# Antibody mutations against a plasmid stabilization protein

A strand arginine on the target, a plasmid stabilization protein from Pseudomonadota, formed the only salt bridge with the starting antibody Fv. The light chain sat over this strand and its neighbors, while the heavy chain lay along the adjoining helices. All structures and changes in binding described here were computed, not measured.

Target sequence: MRHFFSAEALSDLQRLHDFIAQENPAAASHVARELLDGISGLRRFPRMGKRVVIAPEQQAPDEIRDWLTGNYIVRYLILDDRIIILRIWHGKEDRG

Starting Fv: VH: QVQLVQSGAEVKKPGSSVKVSCKASGYTFSSYVIHWVRQAPGQGLEWMGWIVHLGGFKQYNEKFKGRVTITADKSTSTAYMELSSLRSEDTAVYYCARFNYEREYWGQGTTVTVSS VL: DIQMTQSPSSLSASVGDRVTITCKASQNIYNYLAWYQQKPGKAPKSLISSTKKLPSGVPSRFSGSGSGTDFTLTISSLQPEDFATYFCQQTLEDPATFGQGTKVEIK

Predicted complex (target, then binder):
Amino acid sequence: MRHFFSAEALSDLQRLHDFIAQENPAAASHVARELLDGISGLRRFPRMGKRVVIAPEQQAPDEIRDWLTGNYIVRYLILDDRIIILRIWHGKEDRG
Amino acid sequence: QVQLVQSGAEVKKPGSSVKVSCKASGYTFSSYVIHWVRQAPGQGLEWMGWIVHLGGFKQYNEKFKGRVTITADKSTSTAYMELSSLRSEDTAVYYCARFNYEREYWGQGTTVTVSS
Amino acid sequence: DIQMTQSPSSLSASVGDRVTITCKASQNIYNYLAWYQQKPGKAPKSLISSTKKLPSGVPSRFSGSGSGTDFTLTISSLQPEDFATYFCQQTLEDPATFGQGTKVEIK
């Protein structure tokens, strides 16, 4: 099973680096590496995150979950042959 | 103010390589995701790959895998795209880009012409 | 990879006309669809995200609709500055593939 990133998730990576680097620039690269390595691990245990209901008015959506790791929240979509990282937030961020 | 400035136009022979640079400025921290996109004459946009400078992660469009190499130099805030074994079909304008939700920043484009 | 197909390839219209451009995805992309405007010799510019979200500064005459595999960009009253090529892009998964483009010409 492979993983892919949405365009929003790639933008989230940029924002997360800026968010962390404001407090501790040296730690930002280490945290980014750990986060990306953890995301790669979702391929082995795709259902370890908590299920999320996005919108009740849509047709039956595919499985979406939130995985919490340290101070981060990773929202991802599980498909038959792959997972897609939809969004990434820091726990201190206002999730819009 | 974020700017992406690309290297100048290139004329190349088939079978050679081209390396396009993309220097970012106006950004307080040198961490970013840089996308590379090309546009052949009269054609649509074609995504080539991306790089996250921190952590060293990259992804390539499978169409170009084996011929494209995307790298970055954090000390100069510069991303690079190298395309090898050039063919006439690789004649295009090559763009680097950064996306940030409601904002996007594009380089000015680099014209690469592959001809005998 | 997810393939994106636009129609028409080009169209001619008069100022004030309603213009509709369609985009079809080879797989379900939910609402992960963006539209771009590109003028000759310039880089593309974001016009719509998430199927129907207009960034600030984009005129309200532009609107997007659709879901799943079928999407539409509408220009409710075409203006002279809307002469451009328009591209759709799926944003669900990398590579974030683009449609082939629709050239809008003013009569």

Residues are numbered sequentially along each chain, not by an antibody convention. Each candidate was built from and compared with the current lead, initially the starting Fv.

## Heavy-chain G55S + R98I + light-chain T91V

Heavy-chain Gly55 had no stable contact, and Arg98 only grazed target Gln14. Light-chain Thr91, in CDR-L3, packed on target Ala7 and shared a backbone hydrogen bond with it. The variant's engagement with the target likely faded sharply, and it was dropped. No reliable pose emerged, and the loss could not be assigned to any one mutation.

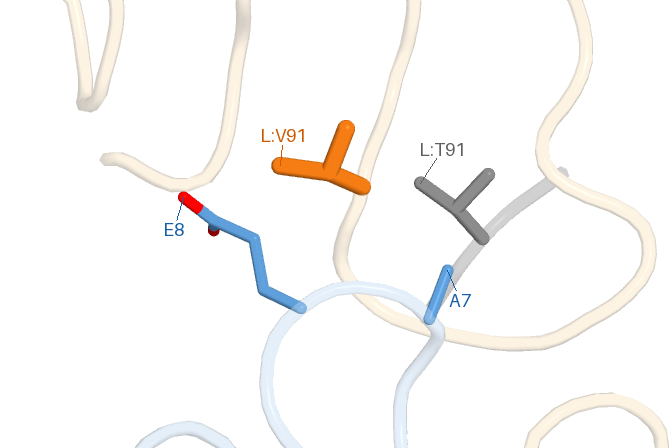
Light-chain T91V beside target Ala7 and Glu8, with the old side chain gray, the new one orange and target residues blue. Each close-up shows one of several predicted models, with close polar atoms joined by dashes; some don't hold up in repeat predictions, and the text doesn't count them.

## Heavy-chain V52Y + G55Y + Y101W

In CDR-H2, Val52 brushed target Leu13 and Gly55 was idle. In CDR-H3, Tyr101 packed on target Ser11 and Asp12 and hydrogen-bonded to Asp12 and Arg15. The predicted outcome for engagement was an improvement, and this candidate became the current lead.

In a shifted pose, Tyr52 packed on target Leu13 and Gln14. Tyr55 reached target Leu13, Ala32 and Leu36 and hydrogen-bonded to His17. Trp101 lay against target Gln14, Arg15 and Asp18, with a backbone hydrogen bond to Ser11. The larger rings plausibly covered more helical surface, outweighing contacts lost at target Phe4, Phe5 and Arg82, though their individual shares were unknown.

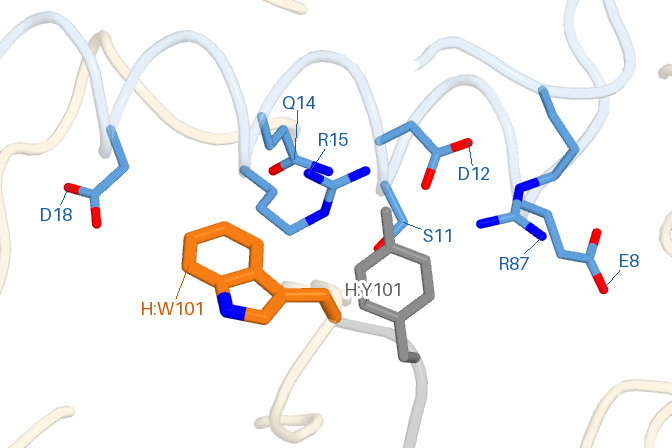
Heavy-chain Y101W with target Ser11, Asp12, Gln14, Arg15 and Asp18.

## Light-chain T91E

In the current lead, Thr91 held its Ala7 contacts and also hydrogen-bonded to target Glu8. T91E was predicted to impair binding severely and was discarded. There was no dependable pose to inspect, but a longer, negative side chain may have crowded Ala7 and repelled Glu8.

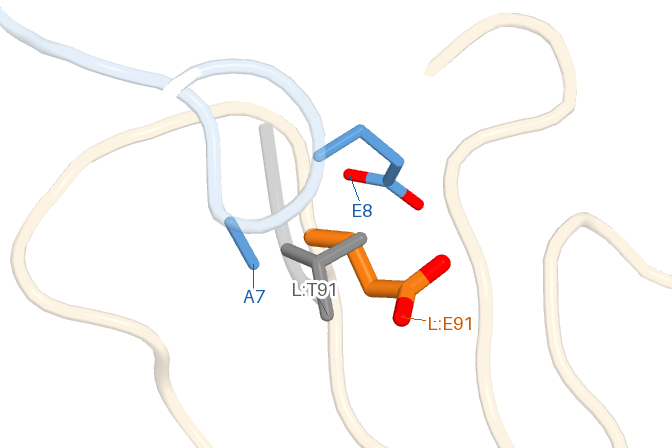
Light-chain T91E laid onto the earlier pose, near target Ala7 and Glu8.

## Heavy-chain W101D

Trp101 covered target Gln14, Arg15 and Asp18. The expected effect of W101D was that binding got neither stronger nor weaker, so the lead stood. The Fv was modelled in a different pose, with Asp101 against target Ser40 and salt-bridged to Arg43. The tie therefore did not show that aspartate could replace tryptophan at the original site.

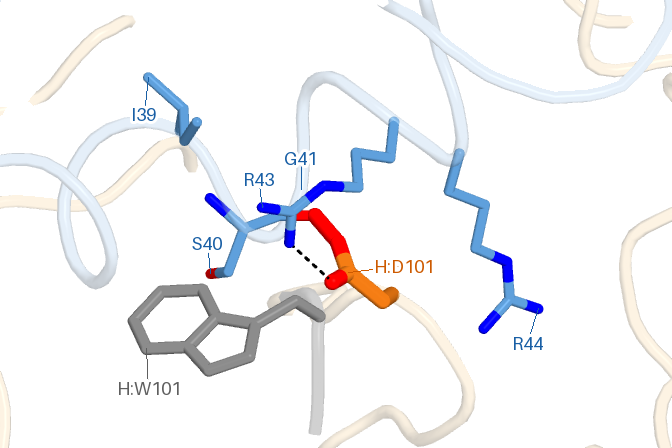
Heavy-chain W101D near target Ser40 and Arg43, with the old binder laid onto the new pose.

## Heavy-chain F99T + light-chain T91Y + D94V

Heavy-chain Phe99 made a backbone hydrogen bond to target Gln14. Light-chain Thr91 held target Ala7 and Glu8, while Asp94 skimmed Phe4 and Phe5. This variant's engagement likely fell steeply, and it was set aside. No credible pose was found. A bulky ring at position 91 was a reasonable suspect, but the other mutations may have contributed.

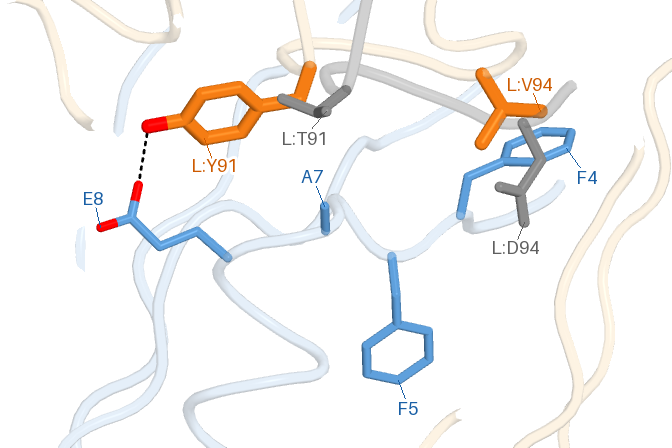
Light-chain T91Y + D94V with target Phe4, Phe5, Ala7 and Glu8.

## Heavy-chain W50I

Trp50, in CDR-H2, packed on target Leu10. The computed outcome of W50I was essentially no change, and tryptophan was kept. Ile50 hardly reached Leu10, suggesting that this contact carried little of the interface.

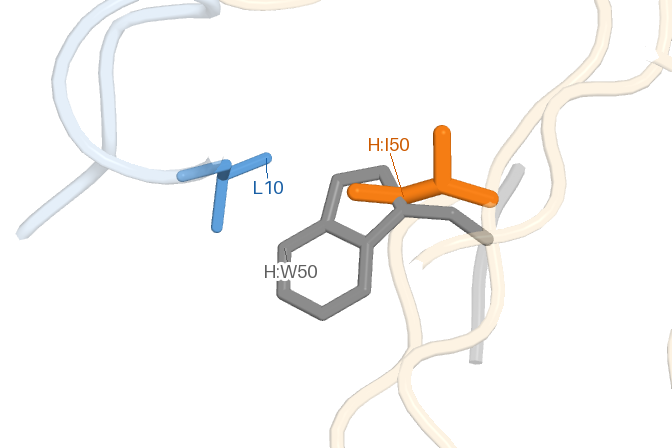
Heavy-chain W50I beside target Leu10.

## Light-chain T91L

Thr91 sat against target Ala7 and hydrogen-bonded to Glu8. T91L greatly impaired modelled binding and was rejected, again without a trustworthy pose. Since neutral leucine fared like glutamate, charge alone could not explain the losses. Every replacement tried here, including valine and tyrosine in combinations, removed threonine's small hydroxyl-bearing side chain, which the site appeared to need.

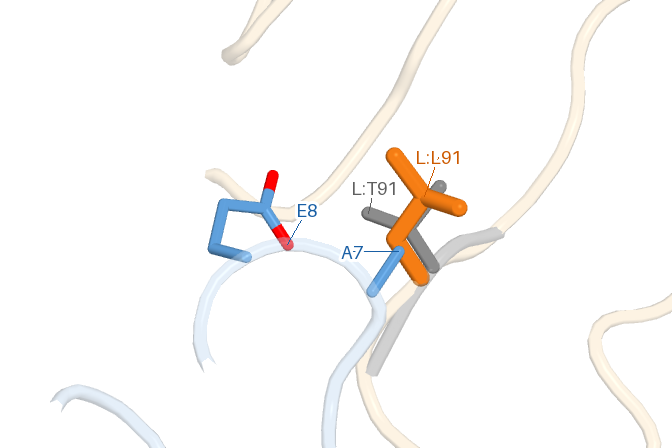
Light-chain T91L laid onto the earlier pose, near target Ala7 and Glu8.

## Light-chain A96F

Ala96, in CDR-L3, made no lasting target contact. The predicted effect of A96F was that binding got stronger, and the mutation joined the current lead. Phe96 packed on target Ser6, Ala7 and Leu10 at the start of the helix, apparently filling space that a methyl group could not reach.

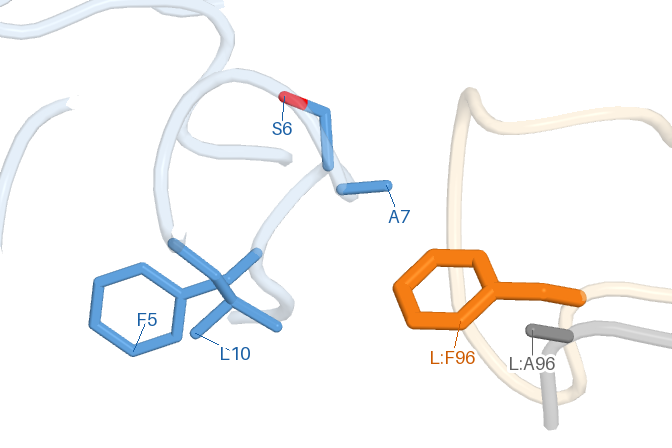
Light-chain A96F with target Phe5, Ser6, Ala7 and Leu10.

## Heavy-chain F57P + N100I + light-chain F96I

Heavy-chain Phe57 packed on target Leu36, and Asn100 grazed Ser11. Light-chain Phe96 covered target Ser6, Ala7 and Leu10. The variant's engagement was predicted to weaken a great deal, and it was not retained.

Pro57 and Ile96 kept only glancing contacts, as did Ile100, and heavy-chain Tyr32 lost target Gln14 and Asp18. A few contacts formed elsewhere. Removing two rings may have loosened the fit, and proline may have strained CDR-H2, but neither cause was isolated.

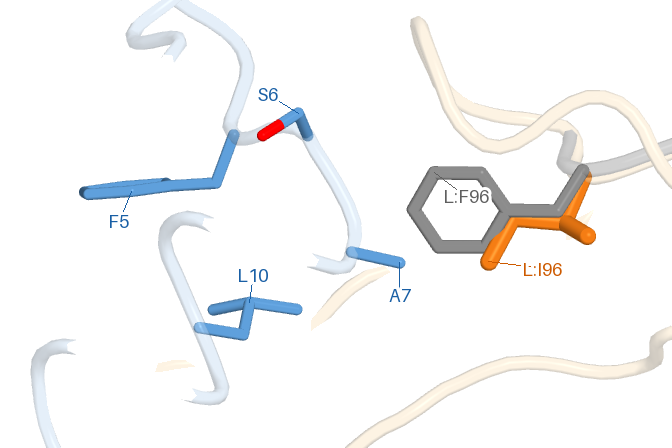
Light-chain F96I with target Phe5, Ser6, Ala7 and Leu10.

## Heavy-chain N100V

Asn100, in CDR-H3, lightly touched target Ser11. The predicted outcome of N100V was no real change, leaving the lead in place. Val100 only brushed target Ser11 and Gln14, and heavy-chain Ser31 lost its hydrogen bond to target His17. Position 100 seemed too loosely engaged for this swap to matter.

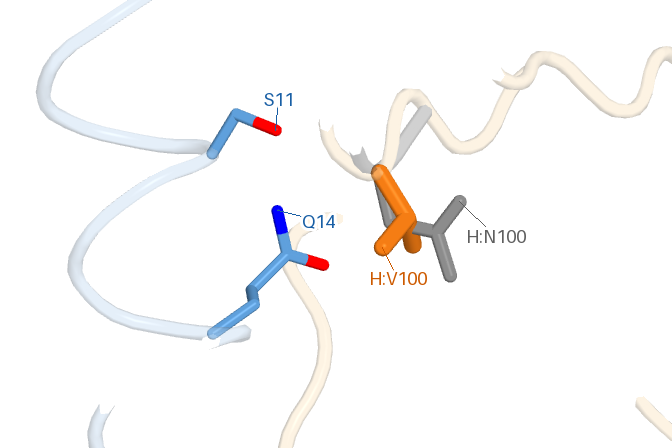
Heavy-chain N100V near target Ser11 and Gln14.

## Light-chain Y32L

Tyr32, in CDR-L1, packed on target Ser6, Glu8 and Leu86. Y32L made little difference to computed binding and was not adopted. Leu32 kept Glu8 and Leu86 but lost Ser6, while heavy-chain contacts changed slightly. A nonpolar side chain seemed sufficient here.

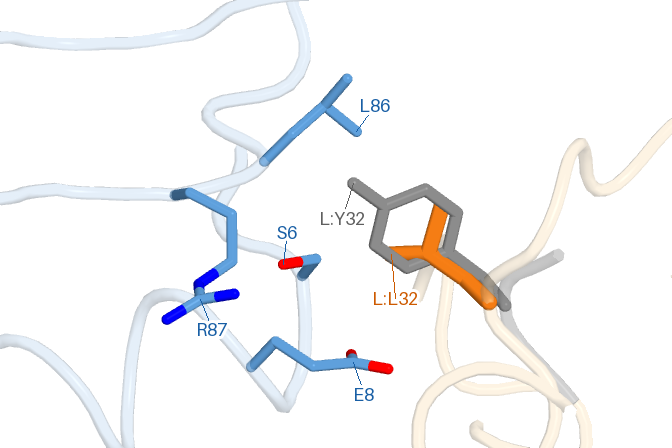
Light-chain Y32L with target Ser6, Glu8, Leu86 and Arg87.

## Heavy-chain F57L + light-chain K53I + F96N

Heavy-chain Phe57 rested on target Leu36. Light-chain Lys53, in CDR-L2, had no steady contact, and Phe96 lay on target Ser6, Ala7 and Leu10. The expected effect was that binding stayed about level, so the lead was unchanged.

Leu57 still packed on Leu36, Ile53 remained idle, and Asn96 merely grazed Ala7. Heavy-chain Val33 gained target Leu10, and Tyr55 gained His17 and Leu36. These contacts may have offset the missing ring at position 96.

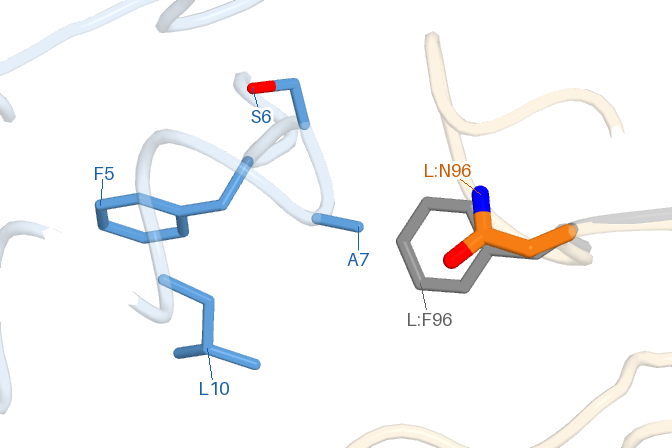
Light-chain F96N with target Phe5, Ser6, Ala7 and Leu10.

## Light-chain Y30Q

Tyr30, in CDR-L1, packed on the target's strand residues Ile64 and Leu77. The Y30Q variant's engagement likely dropped sharply, and tyrosine stayed. Gln30 scarcely touched either residue, the pose shifted, and the heavy chain lost hydrogen bonds to target Gln14, His17 and Asp18. The ring's hold on this hydrophobic patch probably helped position the whole Fv.

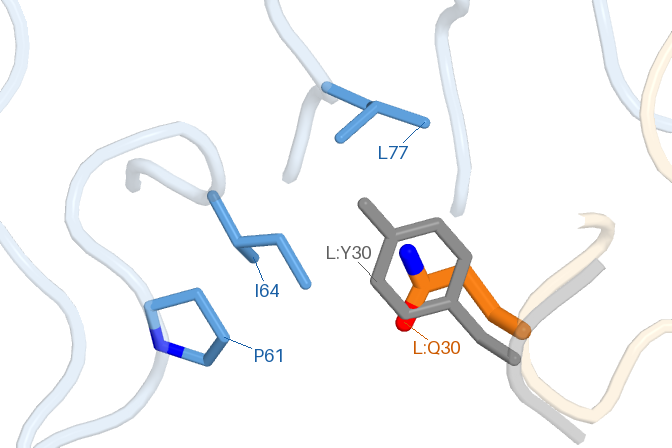
Light-chain Y30Q with target Pro61, Ile64 and Leu77.

## Light-chain Y30D

This mutation replaced the same ring on target Ile64 and Leu77 with a short acid. The computed outcome was a loss, though a smaller one than for Y30Q, and the candidate was dropped. The Fv took a different pose, with Asp30 against target Asp80. Neither polar replacement appeared able to hold the hydrophobic patch.

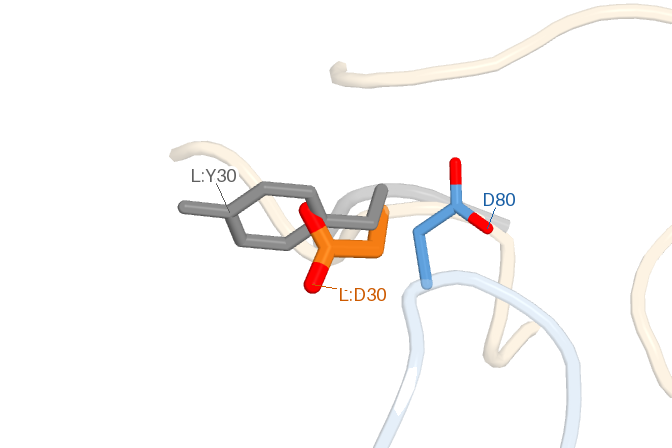
Light-chain Y30D near target Asp80, with the old binder laid onto the new pose.

## Heavy-chain Y52F + light-chain K53L + E93D

Heavy-chain Tyr52 packed on target Leu13 and Gln14 and hydrogen-bonded to their backbone. Light-chain Lys53 was idle, while Glu93 salt-bridged to target Arg82 and packed on Ile84. Together the mutations were predicted to impair binding, and none was kept.

Phe52 retained the packing without the hydrogen bonds, Leu53 stayed idle, and Asp93 preserved both contacts. The missing hydroxyl was the most visible explanation, although the shorter acid could also have mattered.

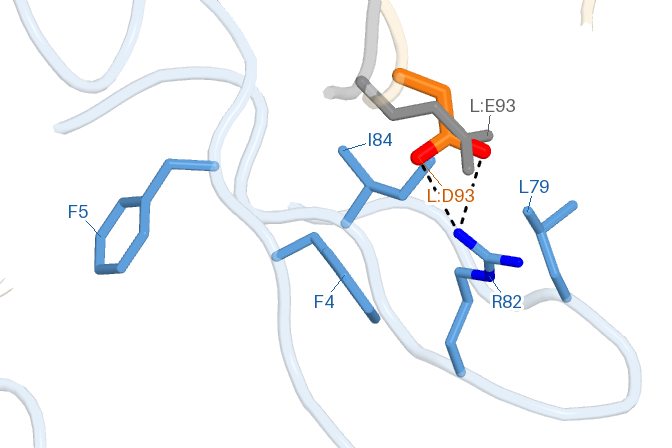
Light-chain E93D with target Arg82 and Ile84.

## Light-chain Y32F

Tyr32 lay on target Ser6, Glu8 and Leu86. The predicted effect of Y32F was that binding got stronger, and this candidate became the current lead. Phe32 kept all three contacts, light-chain Glu93 added packing on target Arg82, and Phe96 lost target Leu10. These changes did not clearly explain the gain. Together with Y32L, they suggested that the hydroxyl was dispensable and the ring useful.

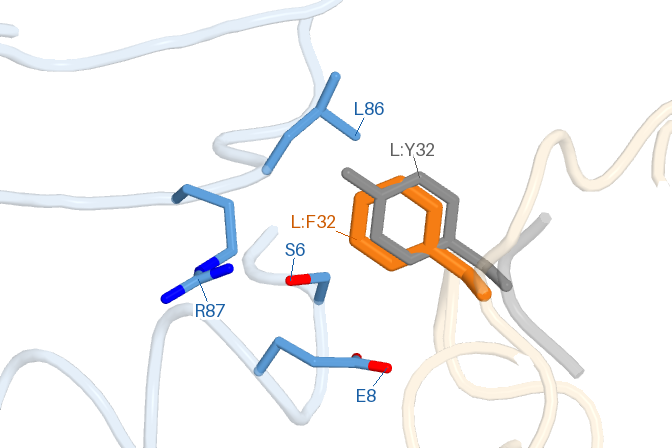
Light-chain Y32F with target Ser6, Glu8, Leu86 and Arg87.

## The resulting design

The best design carried heavy-chain V52Y + G55Y + Y101W and light-chain Y32F + A96F. It was predicted to bind far better than the starting Fv, with a confidently modelled interface.

Final Fv: VH: QVQLVQSGAEVKKPGSSVKVSCKASGYTFSSYVIHWVRQAPGQGLEWMGWIYHLYGFKQYNEKFKGRVTITADKSTSTAYMELSSLRSEDTAVYYCARFNWEREYWGQGTTVTVSS VL: DIQMTQSPSSLSASVGDRVTITCKASQNIYNFLAWYQQKPGKAPKSLISSTKKLPSGVPSRFSGSGSGTDFTLTISSLQPEDFATYFCQQTLEDPFTFGQGTKVEIK

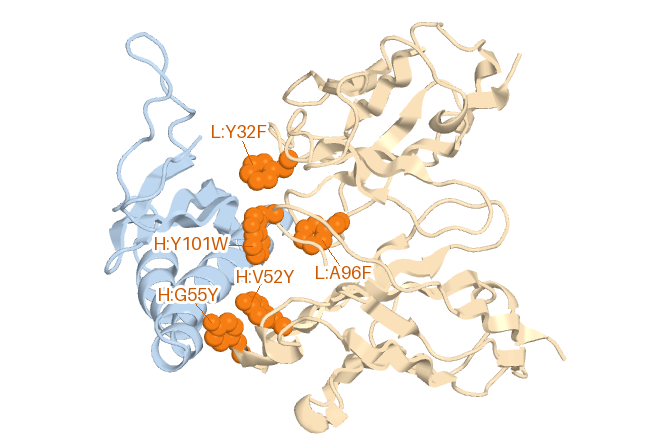
The final complex, with the target pale blue, the binder pale orange and side chains differing from the start as orange spheres.

## What the predictions favor

On the light chain, the predictions favored threonine at 91 against target Ala7 and Glu8, and tyrosine at 30 over Ile64 and Leu77. Phenylalanine suited position 32, by target Ser6, Glu8 and Leu86, and position 96, by Ser6 and Ala7. Glu93 maintained the salt bridge to target Arg82.

On the heavy chain, they favored Tyr52, Tyr55 and Trp101 as a set, covering the target helices around Leu13, Gln14, Arg15, Asp18 and Ala32. Positions 50 and 100 tolerated the single mutations tried.

The predictions argued most firmly against replacing light-chain Thr91 or putting a small polar or acidic residue at light-chain 30. Less certainly, they discouraged proline at heavy-chain 57 and removing the hydroxyl of heavy-chain Tyr52.